# Shaping a minibinder for a Colwellia DUF3261 protein

The target is a DUF3261 domain-containing protein from Colwellia.

Target sequence: MSVKLMLAALVFMLCGCSSNSNVGVNQNNVNQVDIAEAVTLQLTAPPGSLVNQSKNQLLTITYQGKENQLLTQLELTEQGLNLVAVSPQGLPLFELVFVEGQALKQKKYVEFDMLPLPYIISDIQLVYWPLAALNAALTDAVITENENGKERIIKSDGNLIISIVKGTDSISYKHFQRGYQLTILPME

Starting binder sequence: SKFAGIDFSPEELRRIARVLERLLPALDSGGGNFREFQEIIRRVIRVLRSGDDPEAVDEHFRRIAAAA

This is the structural model for those sequences.
Amino acid sequence: MSVKLMLAALVFMLCGCSSNSNVGVNQNNVNQVDIAEAVTLQLTAPPGSLVNQSKNQLLTITYQGKENQLLTQLELTEQGLNLVAVSPQGLPLFELVFVEGQALKQKKYVEFDMLPLPYIISDIQLVYWPLAALNAALTDAVITENENGKERIIKSDGNLIISIVKGTDSISYKHFQRGYQLTILPME
Amino acid sequence: SKFAGIDFSPEELRRIARVLERLLPALDSGGGNFREFQEIIRRVIRVLRSGDDPEAVDEHFRRIAAAA
Repeated sequence: MSVKLMLAALVFMLCGCSSNSNVGVNQNNVNQVDIAEAVTLQLTAPPGSLVNQSKNQLLTITYQGKENQLLTQLELTEQGLNLVAVSPQGLPLFELVFVEGQALKQKKYVEFDMLPLPYIISDIQLVYWPLAALNAALTDAVITENENGKERIIKSDGNLIISIVKGTDSISYKHFQRGYQLTILPME
Repeated sequence: SKFAGIDFSPEELRRIARVLERLLPALDSGGGNFREFQEIIRRVIRVLRSGDDPEAVDEHFRRIAAAA
């Protein structure tokens, strides 16, 4: 069931042949992502404590009642990050290379129209970067943590736009303004 | 290499194989019933690592995509 559902979703996305590489990225700043209405995040290289980390993750993206699973390998480097995504069946989906100061490099092996790829990078940074770095990189929004860093919320003009809950086994990311959810299951 | 209009280079195939090889044991730690995915992924790795037949890679990916 899930294999056929995932492949059907991928085939359906292939019919949308338009390039979405510019969606969510500010045309005048190659590393700035529009993460919500009137809110931008400047993508940055990992702070020193995160450099050289590698993470294998199962990402579940839920949008408009549709769920898609990605197996990902995330590598954090001094200058940025590399992300490779495959389906649970091993079909390559896309590769993202972020180097601070350079335009985001995207290689789509299939048309992946579920979520603009720059949002995946900004969501990763909102999850993993320290608050001080994020608040310096956000415009017109503030990120805060509740009790001991287990919950992050992003507010703009007093409105909650994103919540991140770091549970025992997984991280739950909810984007209230855009109506999508990302679940990150770390794997060893 | 005509799968979905995509032309895989040999270096891309090797990189994807390395990623899959690293992900494969990670699926054991996930705790769910990933056995079906692991078996399929092992076959993908074997095809990618054969290295000598780009047509076999394209055919294999076409079969995965068509089974949807």

All structures and binding outcomes here come from computation, and none has been measured.

## 1. S1M

Q: Is S1M an upgrade on the starting binder, our first template?

A: No, the prediction is more of a sidegrade. Neither serine nor methionine at the binder's N-terminus holds a steady contact. Elsewhere, binder F61 picks up target G90, while binder F3 leaves target V110 and binder S29 loses its hydrogen bond to the backbone of target E188. The template stays.

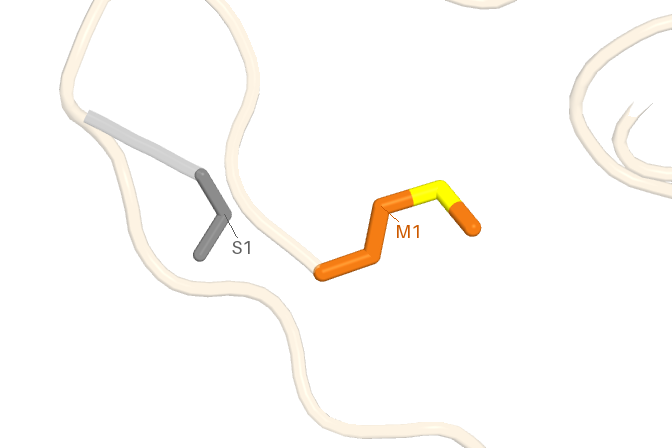
S1M is shown with the old binder overlaid on the new pose, the old side chain gray and the new one orange, with no target residue (blue in other close-ups) near enough to draw. The close-ups each come from a single predicted structure, whose polar contacts are dashed; some don't hold up in repeat predictions, and the text doesn't count them.

## 2. F3I/I6V/R22T/A68Y

Q: Does F3I/I6V/R22T/A68Y leave predicted binding increased, decreased or unchanged?

A: Essentially unchanged. In the binder's opening loop, I3 gives up the phenylalanine's contacts with target L91 and V110, while V6 still rests on target Y109. In helix 1, T22 loses the arginine's salt bridge to target E75. At the C-terminus, however, Y68 reaches target S87, L91 and L93, where alanine had no steady partner. Gains and losses may cancel, and the template is kept.

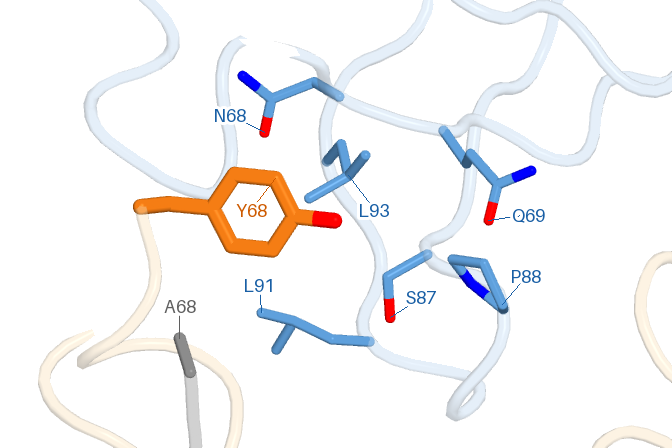
A68Y is shown near target S87, L91 and L93, with the old binder overlaid on the new pose.

## 3. A67F

Q: Suppose we claim that A67F binds better than the template. Agree or disagree?

A: Disagree; it is predicted to bind worse. Neither residue at this helix 3 position engages the target steadily, so the ring adds greasy bulk without finding a partner. Binder S29 also loses its hydrogen bond to target E188, but that happened harmlessly with S1M, so the contacts leave the decline unexplained. A67 stays.

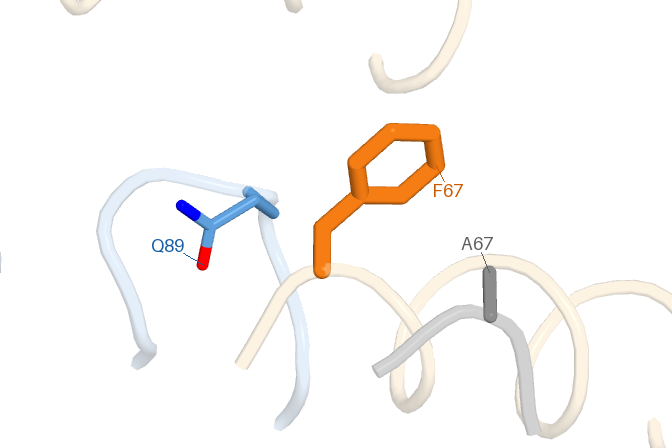
A67F is shown beside target Q89, with the old binder overlaid on the new pose.

## 4. F37E

Q: If F37E went into the binder, would the complex be more or less stable?

A: Much more stable, the model predicts. This helix 2 position lies against target loop residue P88 both before and after the swap, and no salt bridge appears, so the contacts do not account for the gain. Perhaps the site is partly exposed and suits a charged group better than an aromatic ring. This variant becomes the template.

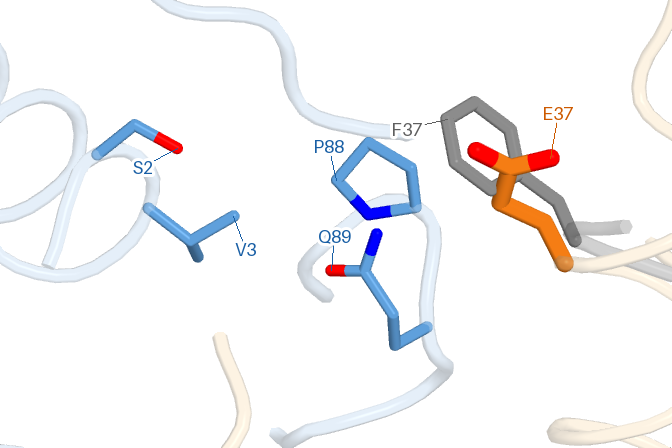
F37E is shown with target P88 and Q89, along with target S2 and V3.

## 5. N33R

Q: Does N33R confer improved recognition of the target?

A: No, predicted recognition worsens. N33, in the loop before the binder's helix 2, has no steady target contact. Arginine only grazes target L58 and L185, hydrophobic residues that offer its charge nothing. The swap may disturb the loop without earning anything in return, and it is dropped.

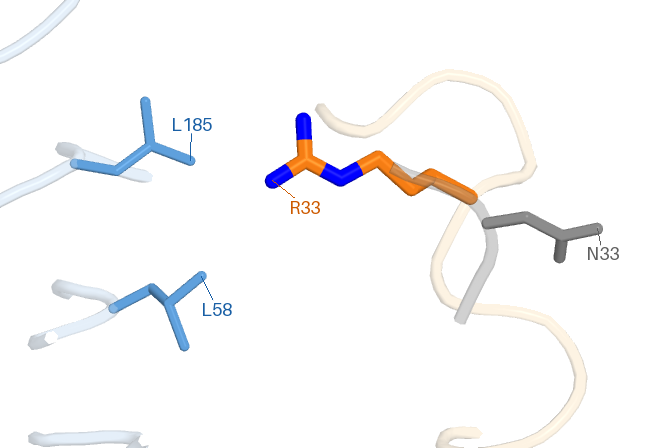
N33R is shown near target L58 and L185.

## 6. R15H

Q: Does R15H improve binding to the target?

A: No, it makes predicted binding worse. R15 in the binder's helix 1 lies against target strand residue E95 and forms a salt bridge with it. Histidine keeps the contact but supplies a hydrogen bond instead. Being shorter and mostly uncharged, it is probably a poorer match for the carboxylate. The template keeps R15.

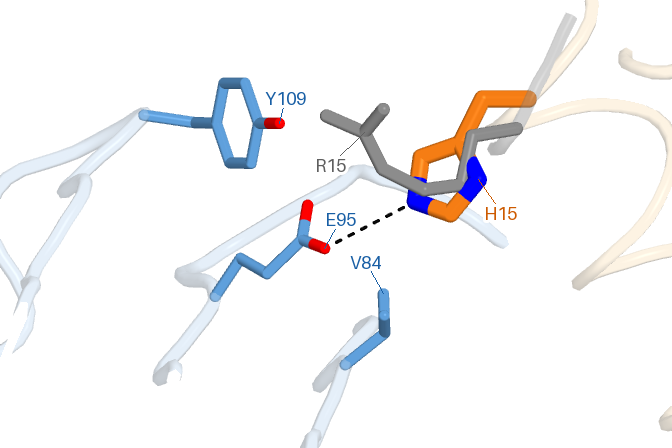
R15H is shown with target V84, E95 and Y109.

## 7. L23T

Q: Is L23T an upgrade?

A: No, it is predicted to be a severe downgrade. L23 extends from the binder's helix 1 onto target strand residues N56 and L71. With threonine there, the model cannot place the binder reliably. Threonine is shorter, polar and less comfortable in a helix, so it plausibly removes a hydrophobic anchor. L23 stays.

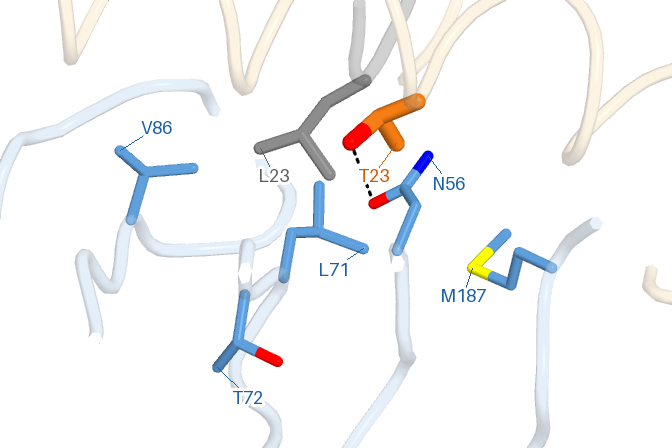
L23T is shown among target N56, L71, T72, V86 and M187.

## 8. E37Q

Q: How would you classify predicted binding after E37Q: increased, decreased or unchanged?

A: Sharply decreased. Glutamine still touches target P88, but the pose shifts. Binder L20 leaves target G90, binder I41 leaves target Q89, and binder A26 meets target E188. Glutamine is close to glutamate in shape but neutral, which suggests that the negative charge matters, although no charged partner is evident. E37 is retained.

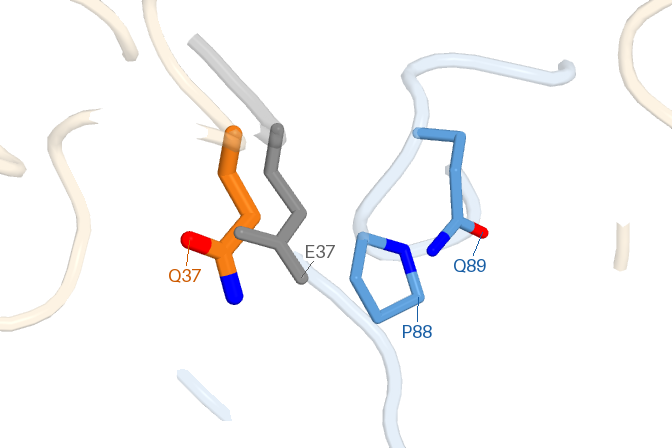
E37Q is shown beside target P88 and Q89.

## 9. F8M/R15W/R22F/E37D

Q: Here is a claim: F8M/R15W/R22F/E37D is a better binder than the template. Do you agree?

A: Disagree; it is predicted to bind far worse, and no dependable pose emerges. In the template, binder loop residue F8 rests on target P92 and Y109, while R15 and R22 form salt bridges with target E95 and E75. R22 also hydrogen-bonds to target S54 and Q73. Aromatic rings cannot replace those charge pairs, and D37 keeps its charge but has less reach toward target P88. No single swap can be blamed, and none is kept.

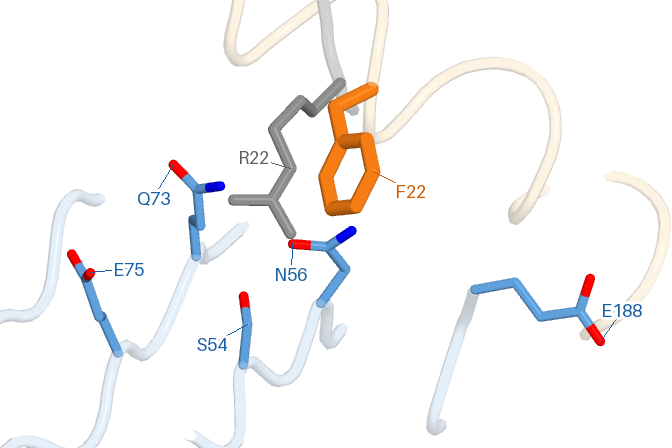
R22F is shown with target S54, N56, Q73, E75 and E188.

## 10. F3K/R22H/F34L/A68Q

Q: With F3K/R22H/F34L/A68Q, would the complex be more or less stable?

A: Far less stable, by prediction. Binder K3 abandons the phenylalanine's contacts with target L91, Y109 and V110. H22 loses the arginine's salt bridge and hydrogen bonds, merely brushing target N56 and Q73. Loop residue L34 still meets target L58, and Q68 finds no steady partner. Elsewhere, binder L23 slips off target L71.

The losses at positions 3 and 22 are tempting explanations, but variant 2 tolerated similar ones, perhaps helped by Y68. The cause remains unresolved, and the template stands.

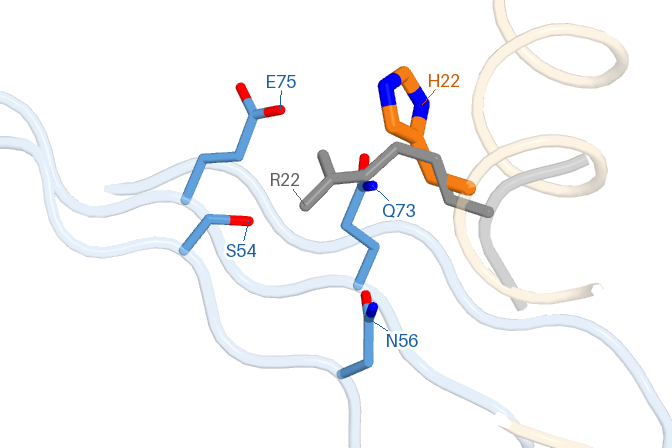
R22H is shown with target S54, N56, Q73 and E75.

## 11. I40Q

Q: Does the binder recognize the target better with I40Q?

A: No, predicted recognition is about the same. Glutamine, like isoleucine, sits against target Q89 from helix 2. Nearby, binder V44 gains target G90 as binder I41 loses target Q89. The position apparently does not need a hydrophobic side chain, but glutamine brings no advantage and is not adopted.

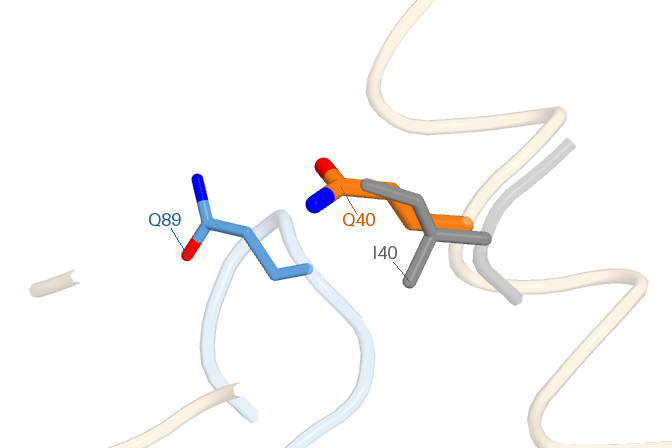
I40Q is shown beside target Q89.

## 12. G31D

Q: Does G31D improve binding?

A: No, binding is expected to weaken. G31, in the loop between the binder's first two helices, lightly touches target L185. Aspartate holds no steady contact, and binder I41 loses target Q89. Glycine may permit a backbone turn that aspartate strains, or the charge may sit poorly near leucine. G31 stays.

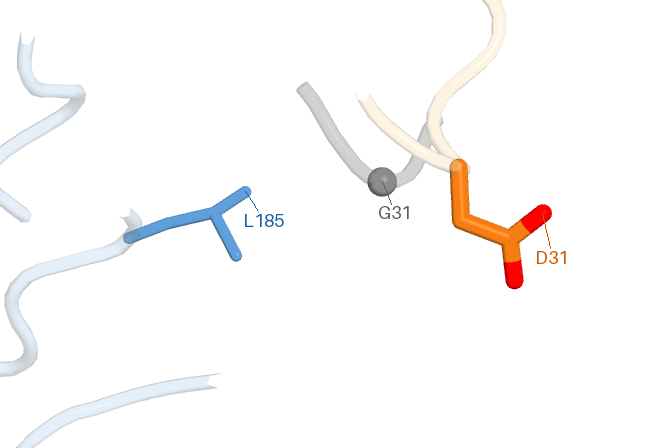
G31D is shown near target L185.

## 13. R22L/E37I/F61Y/I64Y

Q: Is R22L/E37I/F61Y/I64Y an upgrade?

A: No, the prediction is a large downgrade, with the binder's placement left uncertain. L22 cannot make the arginine's polar contacts, and I37 removes the charge beside target P88. In helix 3, Y61 adds a hydroxyl where phenylalanine met hydrophobic target L91 and P92, and Y64 adds bulk where isoleucine skimmed target Q89 and L91. Losing E37 was costly on its own in variant 8, but any of these swaps could contribute. All are discarded.

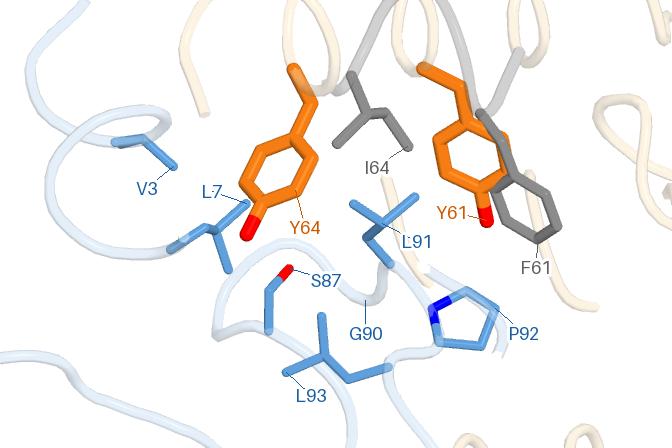
F61Y and I64Y are shown near target S87, G90, L91, P92 and L93, with the variant overlaid on the earlier design's pose.

## 14. S1M/A4L/R22K/A68Q

Q: Is predicted binding increased, decreased or unchanged by S1M/A4L/R22K/A68Q?

A: Increased. Binder positions 1 and 4 previously had no steady contacts. Now M1 lies on target L93 and V110, while L4 nestles against target K108, Y109 and V110 and makes a backbone-to-backbone hydrogen bond with Y109. Q68 hydrogen-bonds to target Q89, which alanine only brushed. K22 gives up the arginine's salt bridge and hydrogen bonds, staying in light contact with target N56, Q73 and E75.

S1M alone was neutral on the earlier template, so L4 may help seat the N-terminus, though no variant isolates it. The swaps together form the new template.

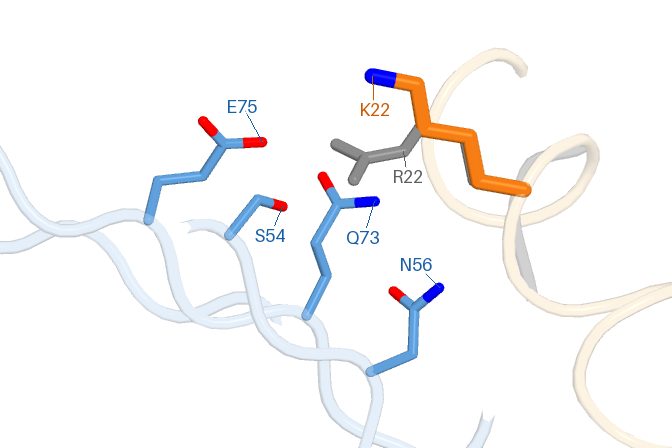
R22K is shown with target S54, N56, Q73 and E75.

## 15. I40S

Q: Someone claims that I40S binds better than the template. Agree or disagree?

A: Agree, it is predicted to bind better. Serine keeps the contact with target Q89 and adds a hydrogen bond to that residue's backbone. Binder V44 gains target G90 and binder I41 loses target Q89, but the same exchange accompanied the neutral I40Q. The short hydroxyl's hydrogen bond is therefore the likelier source of the gain. S40 joins the template.

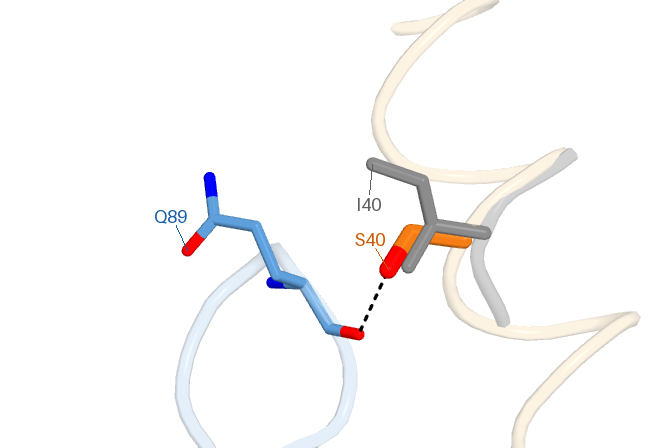
I40S is shown beside target Q89.

## 16. N33R

Q: If N33R went into this template, would the complex be more or less stable?

A: Less stable, the model again predicts. Neither residue at this loop position holds a steady contact. Binder L4, I16 and L27 gain target L91, Y109 and M187, respectively. Binder M1, though, leaves target L93 and V110, and binder K2 loses its backbone hydrogen bond with target E111. Arginine earns no firm contact in either template, so its cost is probably indirect. N33 stays.

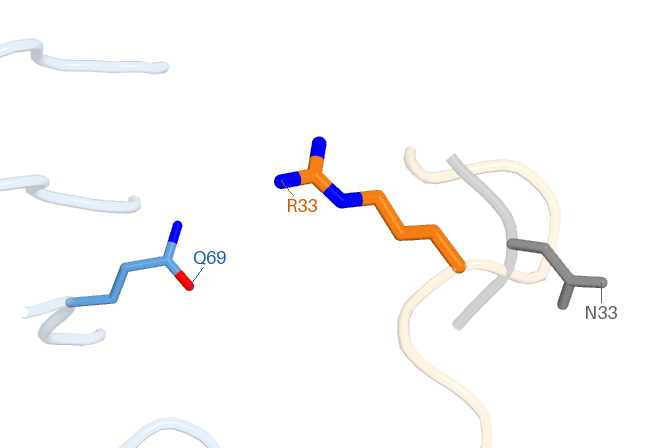
N33R is shown near target Q69, with the old binder overlaid on the new pose.

## What the target wants from a binder

The best design is variant 15, carrying S1M/A4L/R22K/F37E/I40S/A68Q. It is predicted to bind far better than the starting binder, with a confidently modelled interface.

Final sequence: MKFLGIDFSPEELRRIARVLEKLLPALDSGGGNFREEQESIRRVIRVLRSGDDPEAVDEHFRRIAAAQ

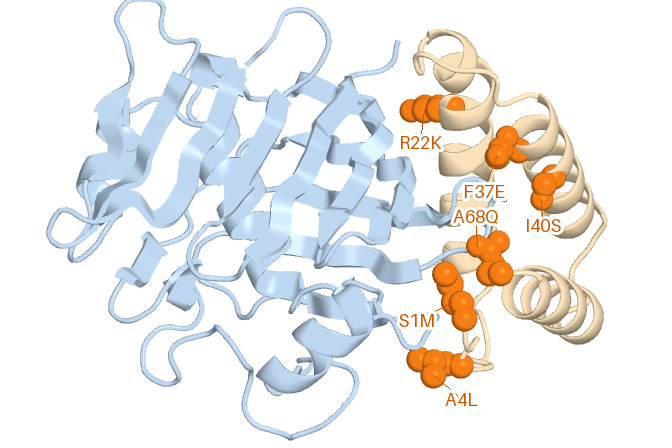
The final complex is shown with the target pale blue, the binder pale orange and the side chains that differ from the start as orange spheres.

The predictions favor a hydrophobic face on binder helix 1. I16, V19, L20, L23 and L27 cover target P92, V84, V86 and L71, and L23 is the anchor tested on its own. Beside that face they favor charge pairs, with binder R15 meeting target E95. Binder E12 also pairs with target K107, though it was never varied. The salt bridge from binder position 22 appears dispensable.

Along the target's P88–P92 loop, the predictions favor glutamate at binder position 37 and a small hydrogen-bonding serine at 40, with binder F61 covering target L91 and P92. Around target Y109 and V110, the best design places hydrophobic M1, F3, L4, I6 and F8, supported by backbone hydrogen bonds from K2 and L4. The individual contributions of these N-terminal residues remain uncertain.

The predictions disfavor threonine at binder position 23, histidine at 15, and glutamine or phenylalanine at 37. They also disfavor added charge or bulk that finds no firm partner, as with D31, R33 and F67.